# Fitting a nanobody to a charged helical surface

How do you grip a protein whose hydrophobic side chains lie among acids and bases? A binder has to cover the greasy parts while leaving each charge access to water or a suitable partner. That is the problem posed by this largely helical site on the exodeoxyribonuclease 7 small subunit from Alphaproteobacteria.

Target: MTDLGTIEEMSFEQAMAELEKTVNRLESGDTPLDESIRLFEYGSRLKKRCEFTLKAAQEKIEKITLDANGVPEGVEEAPF

Starting nanobody: EVQLVESGGGLVQAGGSLRLSCVASGIDFSLALLAWYRQPPGNERDWVATIFLDSENYADSVKGRFTVSRDNAKNTLYLQMNSLEPEDTATYYCWDDESEIWGQGTLVTVSS

Structure prediction before any mutation:
Amino acid sequence: MTDLGTIEEMSFEQAMAELEKTVNRLESGDTPLDESIRLFEYGSRLKKRCEFTLKAAQEKIEKITLDANGVPEGVEEAPF
Amino acid sequence: EVQLVESGGGLVQAGGSLRLSCVASGIDFSLALLAWYRQPPGNERDWVATIFLDSENYADSVKGRFTVSRDNAKNTLYLQMNSLEPEDTATYYCWDDESEIWGQGTLVTVSS
């Protein structure tokens, strides 16, 4: 593993936990403006990381469905 | 200009502890997204830990043994390394996410 982006190193669970903390801090209402801007940027990157890891899991599930059948049987999508 | 200077590396026996420091200048330290990475001899750099505000995240390989922290008054990022193993041998680097600047690194050698 040779990724250099620090948020991009996080697991889905880590990114989700961080996103929840970030949203809670923003919702507290007493965060200074400069900190709020940084928290919003951080949260945006975390959301993208969560979406990336979720999409990767969805694709893996779709691959397993194809492998289990041996031949594609039509269009199937996991509901994740 | 952004500068990051690591220190605190050295030779330590397995099971031992070290604390690394990274002194930063040219960045808004209290609001910075900072990380530690390490590069084992002959290998690629691996993520170790990240800190932003009061939030810390760790690679699975160091979770429970390493602690990242910072002192905003001193513009200094720390890595407390406990229960060191020979596999932790590497050059350790601090990194600033926004500027994408690395420090020069500090060598940690863990002997068996």

All structures and binding outcomes here are computed predictions, not lab measurements. A script picks the mutations, and each variant is built on and compared with the best so far, the working design. Numbering is sequential along each chain, with no antibody scheme, and mutations are always in the binder.

## F52W+Y58K+D97L

F52 in CDR2 rests against target R38, L39 and Y42, and Y58's backbone hydrogen-bonds to target Q14. D97 in CDR3 touches target T6 and forms a salt bridge with R45.

The predicted outcome is a steep decline in binding. No reliable pose emerges, so the damage cannot be traced to any one mutation.

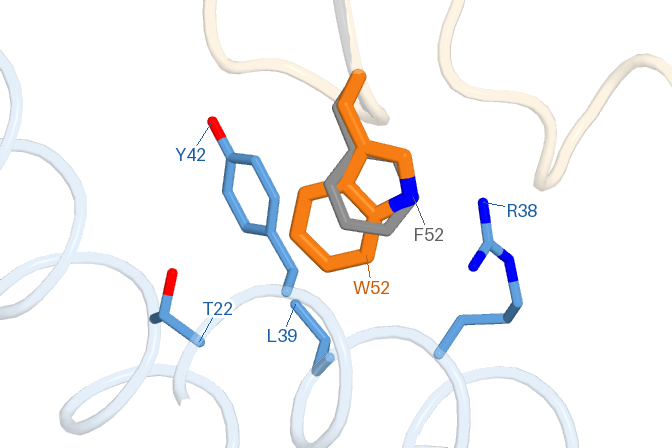
F52W overlaid on the earlier pose, with the old side chain in gray, the new in orange and target T22, R38, L39 and Y42 in blue. These views use one predicted model apiece and draw its polar contacts as dashes; the description keeps to bonds found in a majority of the models.

## F52E+Y58F

Here the ring lying against target R38, L39 and Y42 becomes an acid, while Y58, backbone-bonded to target Q14, loses its hydroxyl.

The pair is predicted to hurt binding badly, leaving the nanobody's placement uncertain. Putting a charge against L39 and Y42 is the likelier culprit, though it is not tested alone.

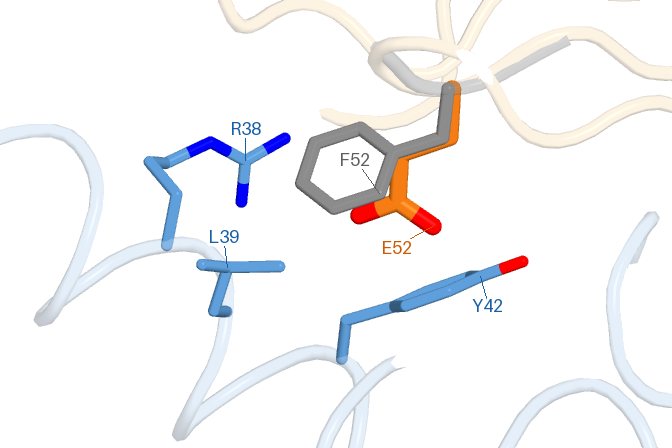
F52E overlaid on the earlier pose beside target R38, L39 and Y42.

## E100Q

E100 in CDR3 has no lasting contact with the target. Glutamine keeps its shape and removes its charge.

The variant is predicted to bind more tightly, and E100Q joins the working design. Q100 hydrogen-bonds to the backbone of target L4, perhaps because an amide can donate a hydrogen bond where a carboxylate cannot.

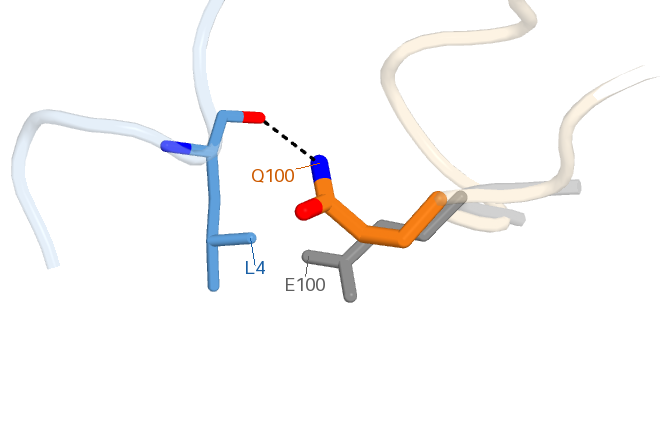
E100Q beside target L4.

## T50I

T50 in CDR2 both touches and hydrogen-bonds to target T6. Isoleucine is similarly branched but has no hydroxyl.

The expected effect on affinity is detrimental. I50 contacts target T6 and M10, but the hydrogen bond is gone. Binder L33 also slips off T6, while Y37 and D97 lose hydrogen bonds to target E9 and the T6 backbone, respectively. Extra bulk seems a poor trade for this polar network.

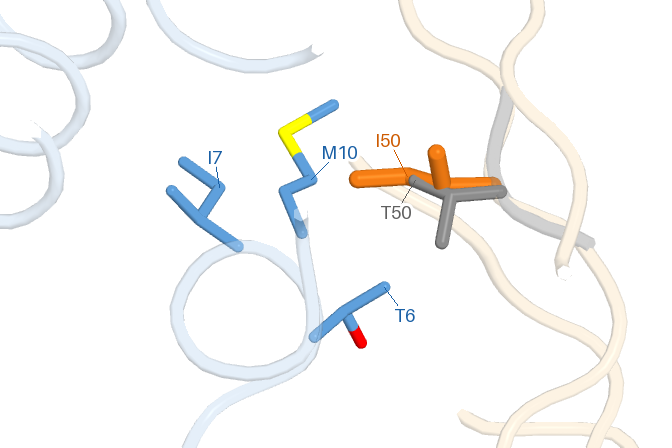
T50I with target T6, I7 and M10.

## N57D

N57 in CDR2 lies against target M10 and hydrogen-bonds to E18.

With aspartate there, the modelled variant looks like a far worse binder, with no dependable pose. The likely reason is that a hydrogen-bond donor has become a negative charge facing another acid.

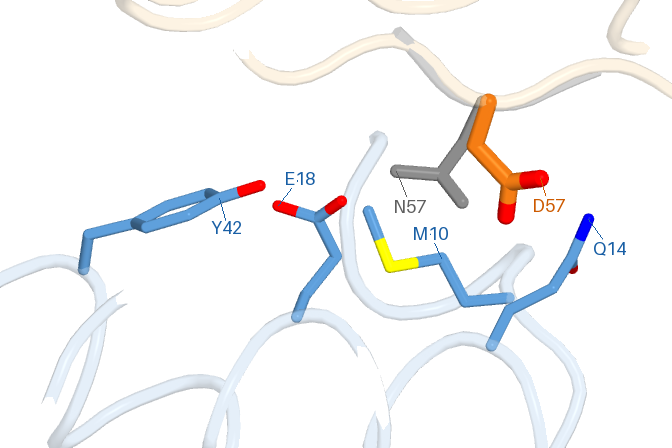
N57D overlaid on the earlier pose near target M10, Q14, E18 and Y42.

## A32G+F52L+L53G

Three side chains shrink. A32 in CDR1 grazes target R38, F52 covers target R38, L39 and Y42, and L53 meets target E35 and L39.

The result is predicted to be a much looser binder, and its position is unresolved. Lost packing around L39 and the flexibility of the new glycines could both contribute.

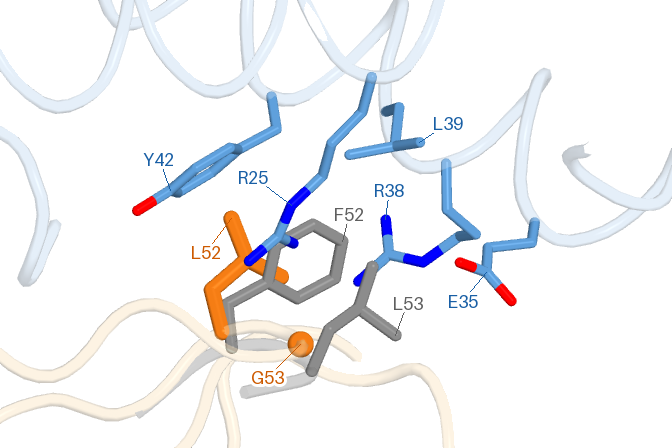
F52L and L53G overlaid on the earlier pose with target R25, E35, R38, L39 and Y42.

## T50A+S55T

T50 hydrogen-bonds to target T6, and S55, also in CDR2, to target E18 and K21.

Predicted binding declines sharply, without a trustworthy pose. Alanine, like isoleucine, removes the hydroxyl at 50, but the extra methyl at 55 may also crowd its neighbors.

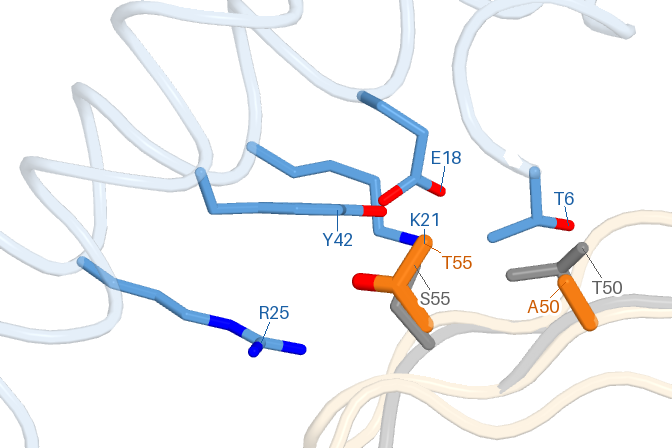
T50A and S55T overlaid on the earlier pose near target T6, E18 and K21.

## L31Q+S55F+D97T

L31 in CDR1 lies across target D34, E35 and R38. S55 bonds to target E18 and K21, and D97 links the target's T6 backbone and R45.

These mutations hurt computed binding severely, and no clear pose survives. Each changes the chemistry of an existing contact, so any could be responsible.

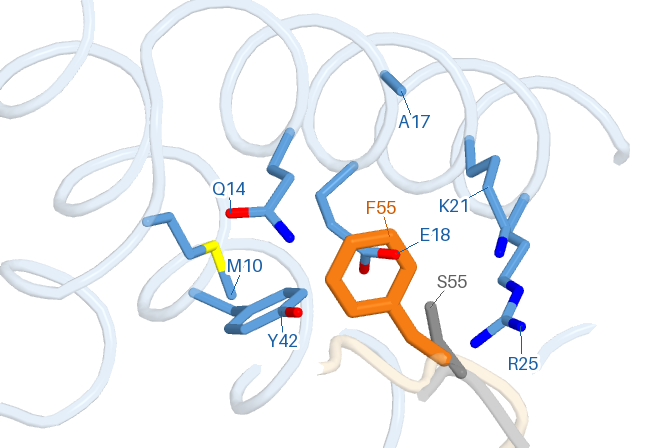
S55F overlaid on the earlier pose near target E18, K21 and R25.

## L31I+L33A+D97T

L31 sits against target D34, E35 and R38, its CDR1 neighbor L33 against target T6, I7 and Y42, and D97 pairs with target R45.

This variant is predicted to bind far more loosely and cannot be placed reliably. Every variant so far that removes D97's charge fares badly, hinting that the salt bridge matters, but none isolates it.

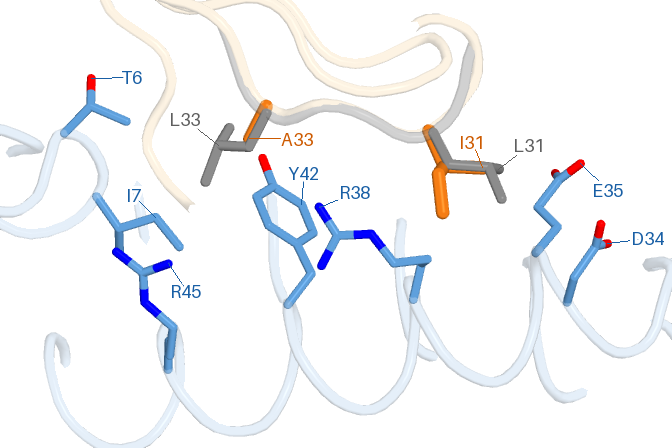
L31I and L33A overlaid on the earlier pose near target T6, I7, D34, E35, R38 and Y42.

## L33I+E56P+S99T

L33 contacts target T6, I7 and Y42. E56 in CDR2 only brushes target E18, and S99 in CDR3 has no regular partner.

The expected effect on affinity is beneficial, and all three mutations join E100Q. I33 keeps only Y42, while P56 and T99 make no persistent contact. Binder W95 now settles onto target G5 and T6, and Q100 lets go of target L4. A shifted fit or a proline-stiffened loop might explain the gain, but the contacts do not settle it.

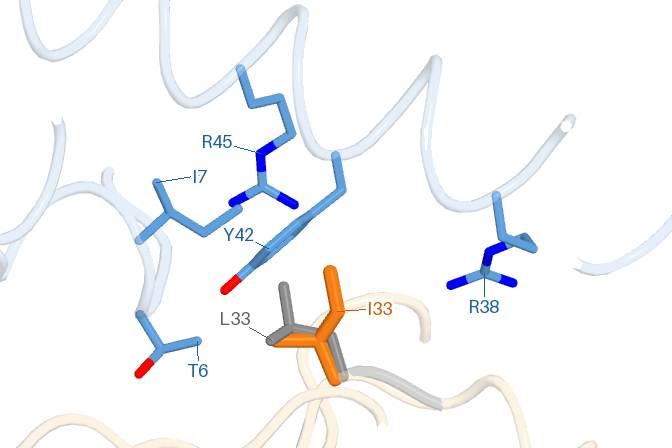
L33I with target T6, I7, R38, Y42 and R45.

## L53Y+S55R

L53 leans on target R25 and L39, and S55 hydrogen-bonds to target E18. Both get larger replacements.

In the prediction, this looks like a much worse binder. Yet Y53 adds a hydrogen bond to target E35, and R55 forms a salt bridge with target E18 and a hydrogen bond to T22. The catch may be target R25, which now has the positive R55 close by and loses its salt bridge with binder D54. New contacts need not add up to a better interface.

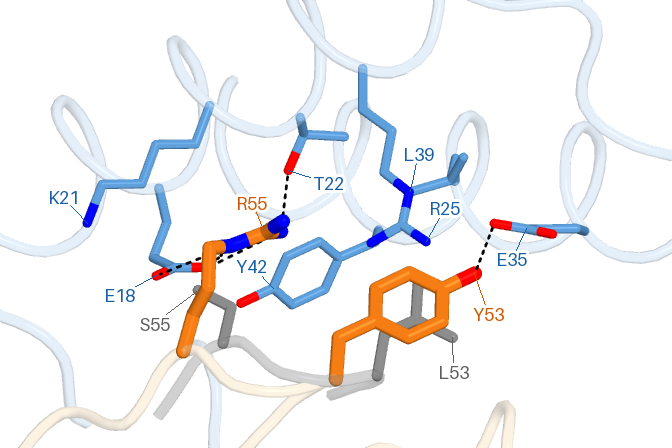
L53Y and S55R with target E18, K21, T22, R25, E35 and L39.

## Y58T+D97E

Y58 reaches target Q14 through its backbone. D97 nestles against target T6, bonds to its backbone and pairs with R45.

The resulting nanobody is predicted to bind more loosely. Those polar links all persist, but E97 and binder A35 no longer rest on T6, and binder Y37 loses its bond to target E9. The longer acid may nudge this region apart, although T58 could contribute.

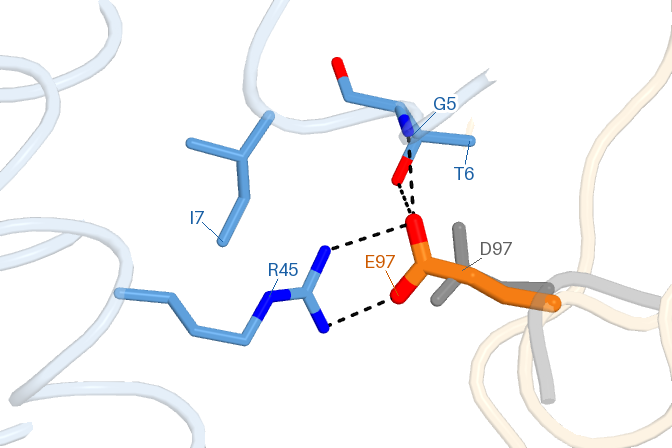
D97E with target G5, T6, I7 and R45.

## I33W+Y58K+E98S

I33 touches target Y42, Y58's backbone holds target Q14, and E98 in CDR3 forms a salt bridge with target R38.

The computed outcome is a large decline, with no credible pose. An oversized tryptophan and a missing charge pair are both plausible causes, and K58 cannot be excluded.

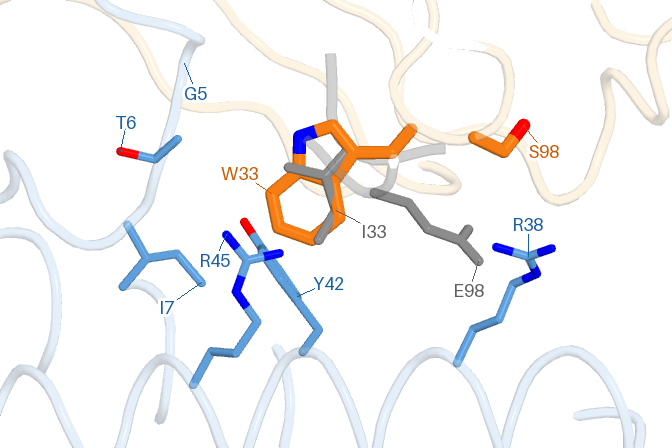
I33W and E98S overlaid on the earlier pose near target T6, R38, Y42 and R45.

## D28K+W95L

D28 in CDR1 has no stable target partner, while W95 in CDR3 lies on target G5 and T6.

The change is predicted to help binding, and both mutations enter the working design. K28 forms a salt bridge with target D34, whereas L95 makes no sustained contact. Swapping an acid for a base near D34 is an appealing explanation, but the two mutations are not tested separately.

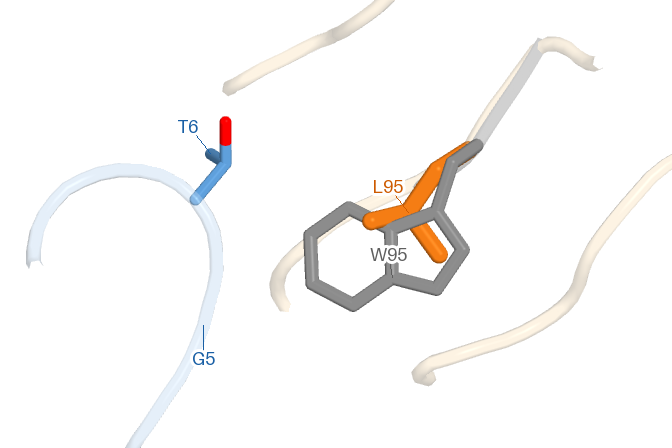
W95L beside target G5 and T6.

## F52L

F52, which spans target R38, L39 and Y42, now changes on its own.

The variant is expected to bind far more loosely. L52 retains L39 and Y42 but misses R38. Binder W47 and N57 lose hydrogen bonds to target T6 and E18, while binder P56 and D60 gain others to target K21 and Q14. Hydrophobicity alone seems insufficient: the phenyl ring's shape probably helps seat the wider interface.

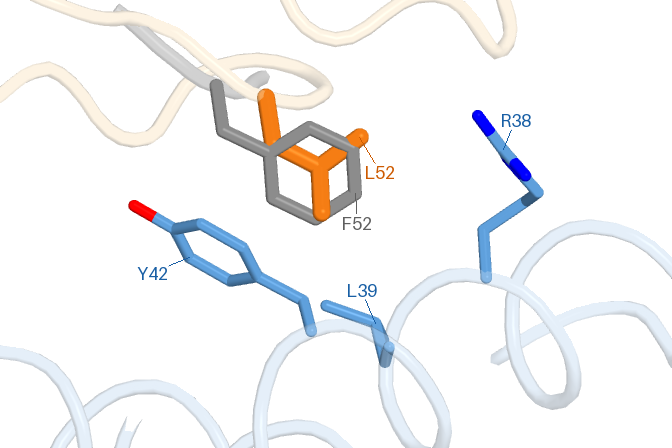
F52L with target R38, L39 and Y42.

## A32V

A32 makes only glancing contact with target R38.

The predicted effect of valine on affinity is detrimental. V32 has no consistent target partner, so the contacts do not explain the loss. Its branching might disturb CDR1.

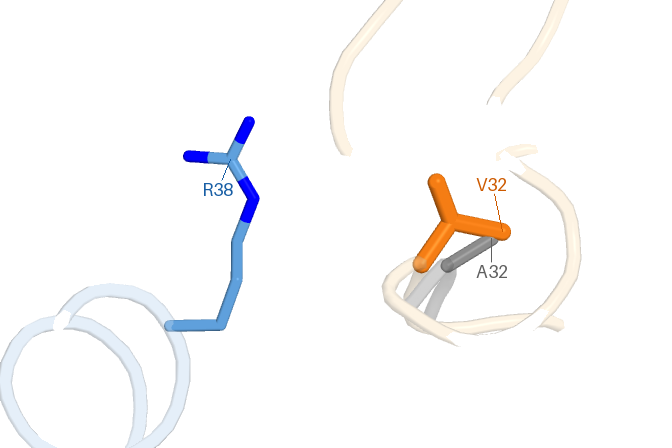
A32V beside target R38.

## L53E+S55D+Y58F

L53 lies against target R25, E35 and L39. S55 bonds to target E18, and Y58's backbone to target Q14.

The modelled variant looks like a worse binder. E53 and D55 form salt bridges with target R25 and K21, but also sit near the target acids E35 and E18. F58 keeps the backbone bond, while binder D54 loses target R25 and binder L31 loses target D34. Repulsion and displaced contacts probably outweigh the new pairs.

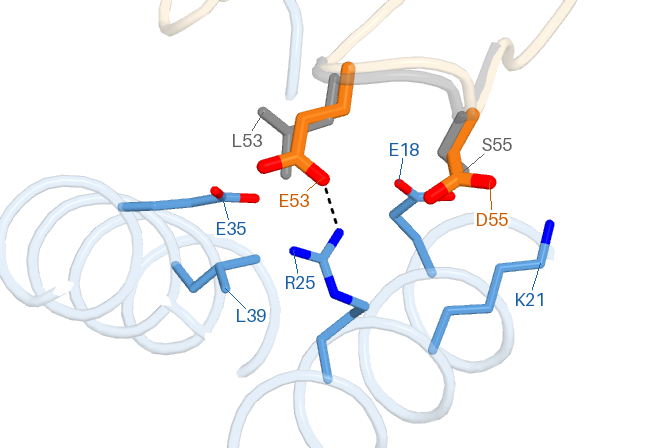
L53E and S55D with target E18, K21, R25, E35 and L39.

## D28K+L33I+E56P+W95L+S99T+E100Q

The best design overall carries these six mutations. It is predicted to bind far better than the starting nanobody, with a confidently modelled interface.

Final sequence: EVQLVESGGGLVQAGGSLRLSCVASGIKFSLAILAWYRQPPGNERDWVATIFLDSPNYADSVKGRFTVSRDNAKNTLYLQMNSLEPEDTATYYCLDDETQIWGQGTLVTVSS

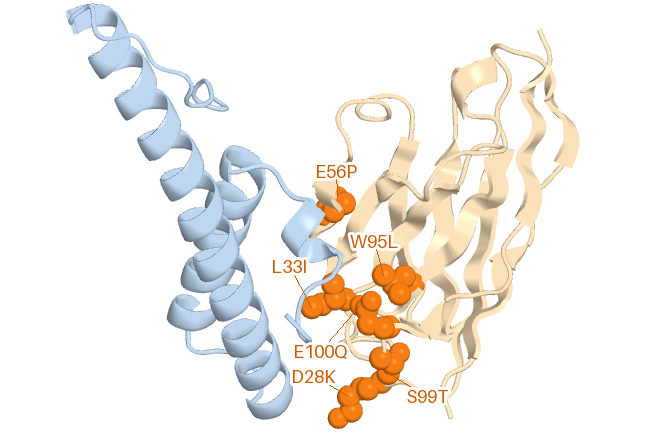
The final complex, with the target in pale blue, the binder in pale orange and the mutated side chains as orange spheres.

## What this target wants

The predictions favor a hydrophobic center built on binder F52, lying across target R38, L39 and Y42 and flanked by medium aliphatic side chains at 31, 33 and 53. They also favor compact polar groups around it: a hydroxyl at 50 for target T6, and an amide at 57 and probably serine at 55 for target E18. Position 58 contributes through its backbone, while framework Y37 and W47 meet the target's T6 and E9 region.

The favored design pairs binder K28, D54, D97 and E98 with target D34, R25, R45 and R38, respectively, although none of these pairs is tested alone. At 100, neutral glutamine is preferred to glutamate.

Single mutations argue against leucine at 52, isoleucine at 50, aspartate at 57 and valine at 32. Combined ones suggest avoiding bulk or charge at 53 and 55, where the target's acids and bases sit so close together that attracting one can mean repelling another.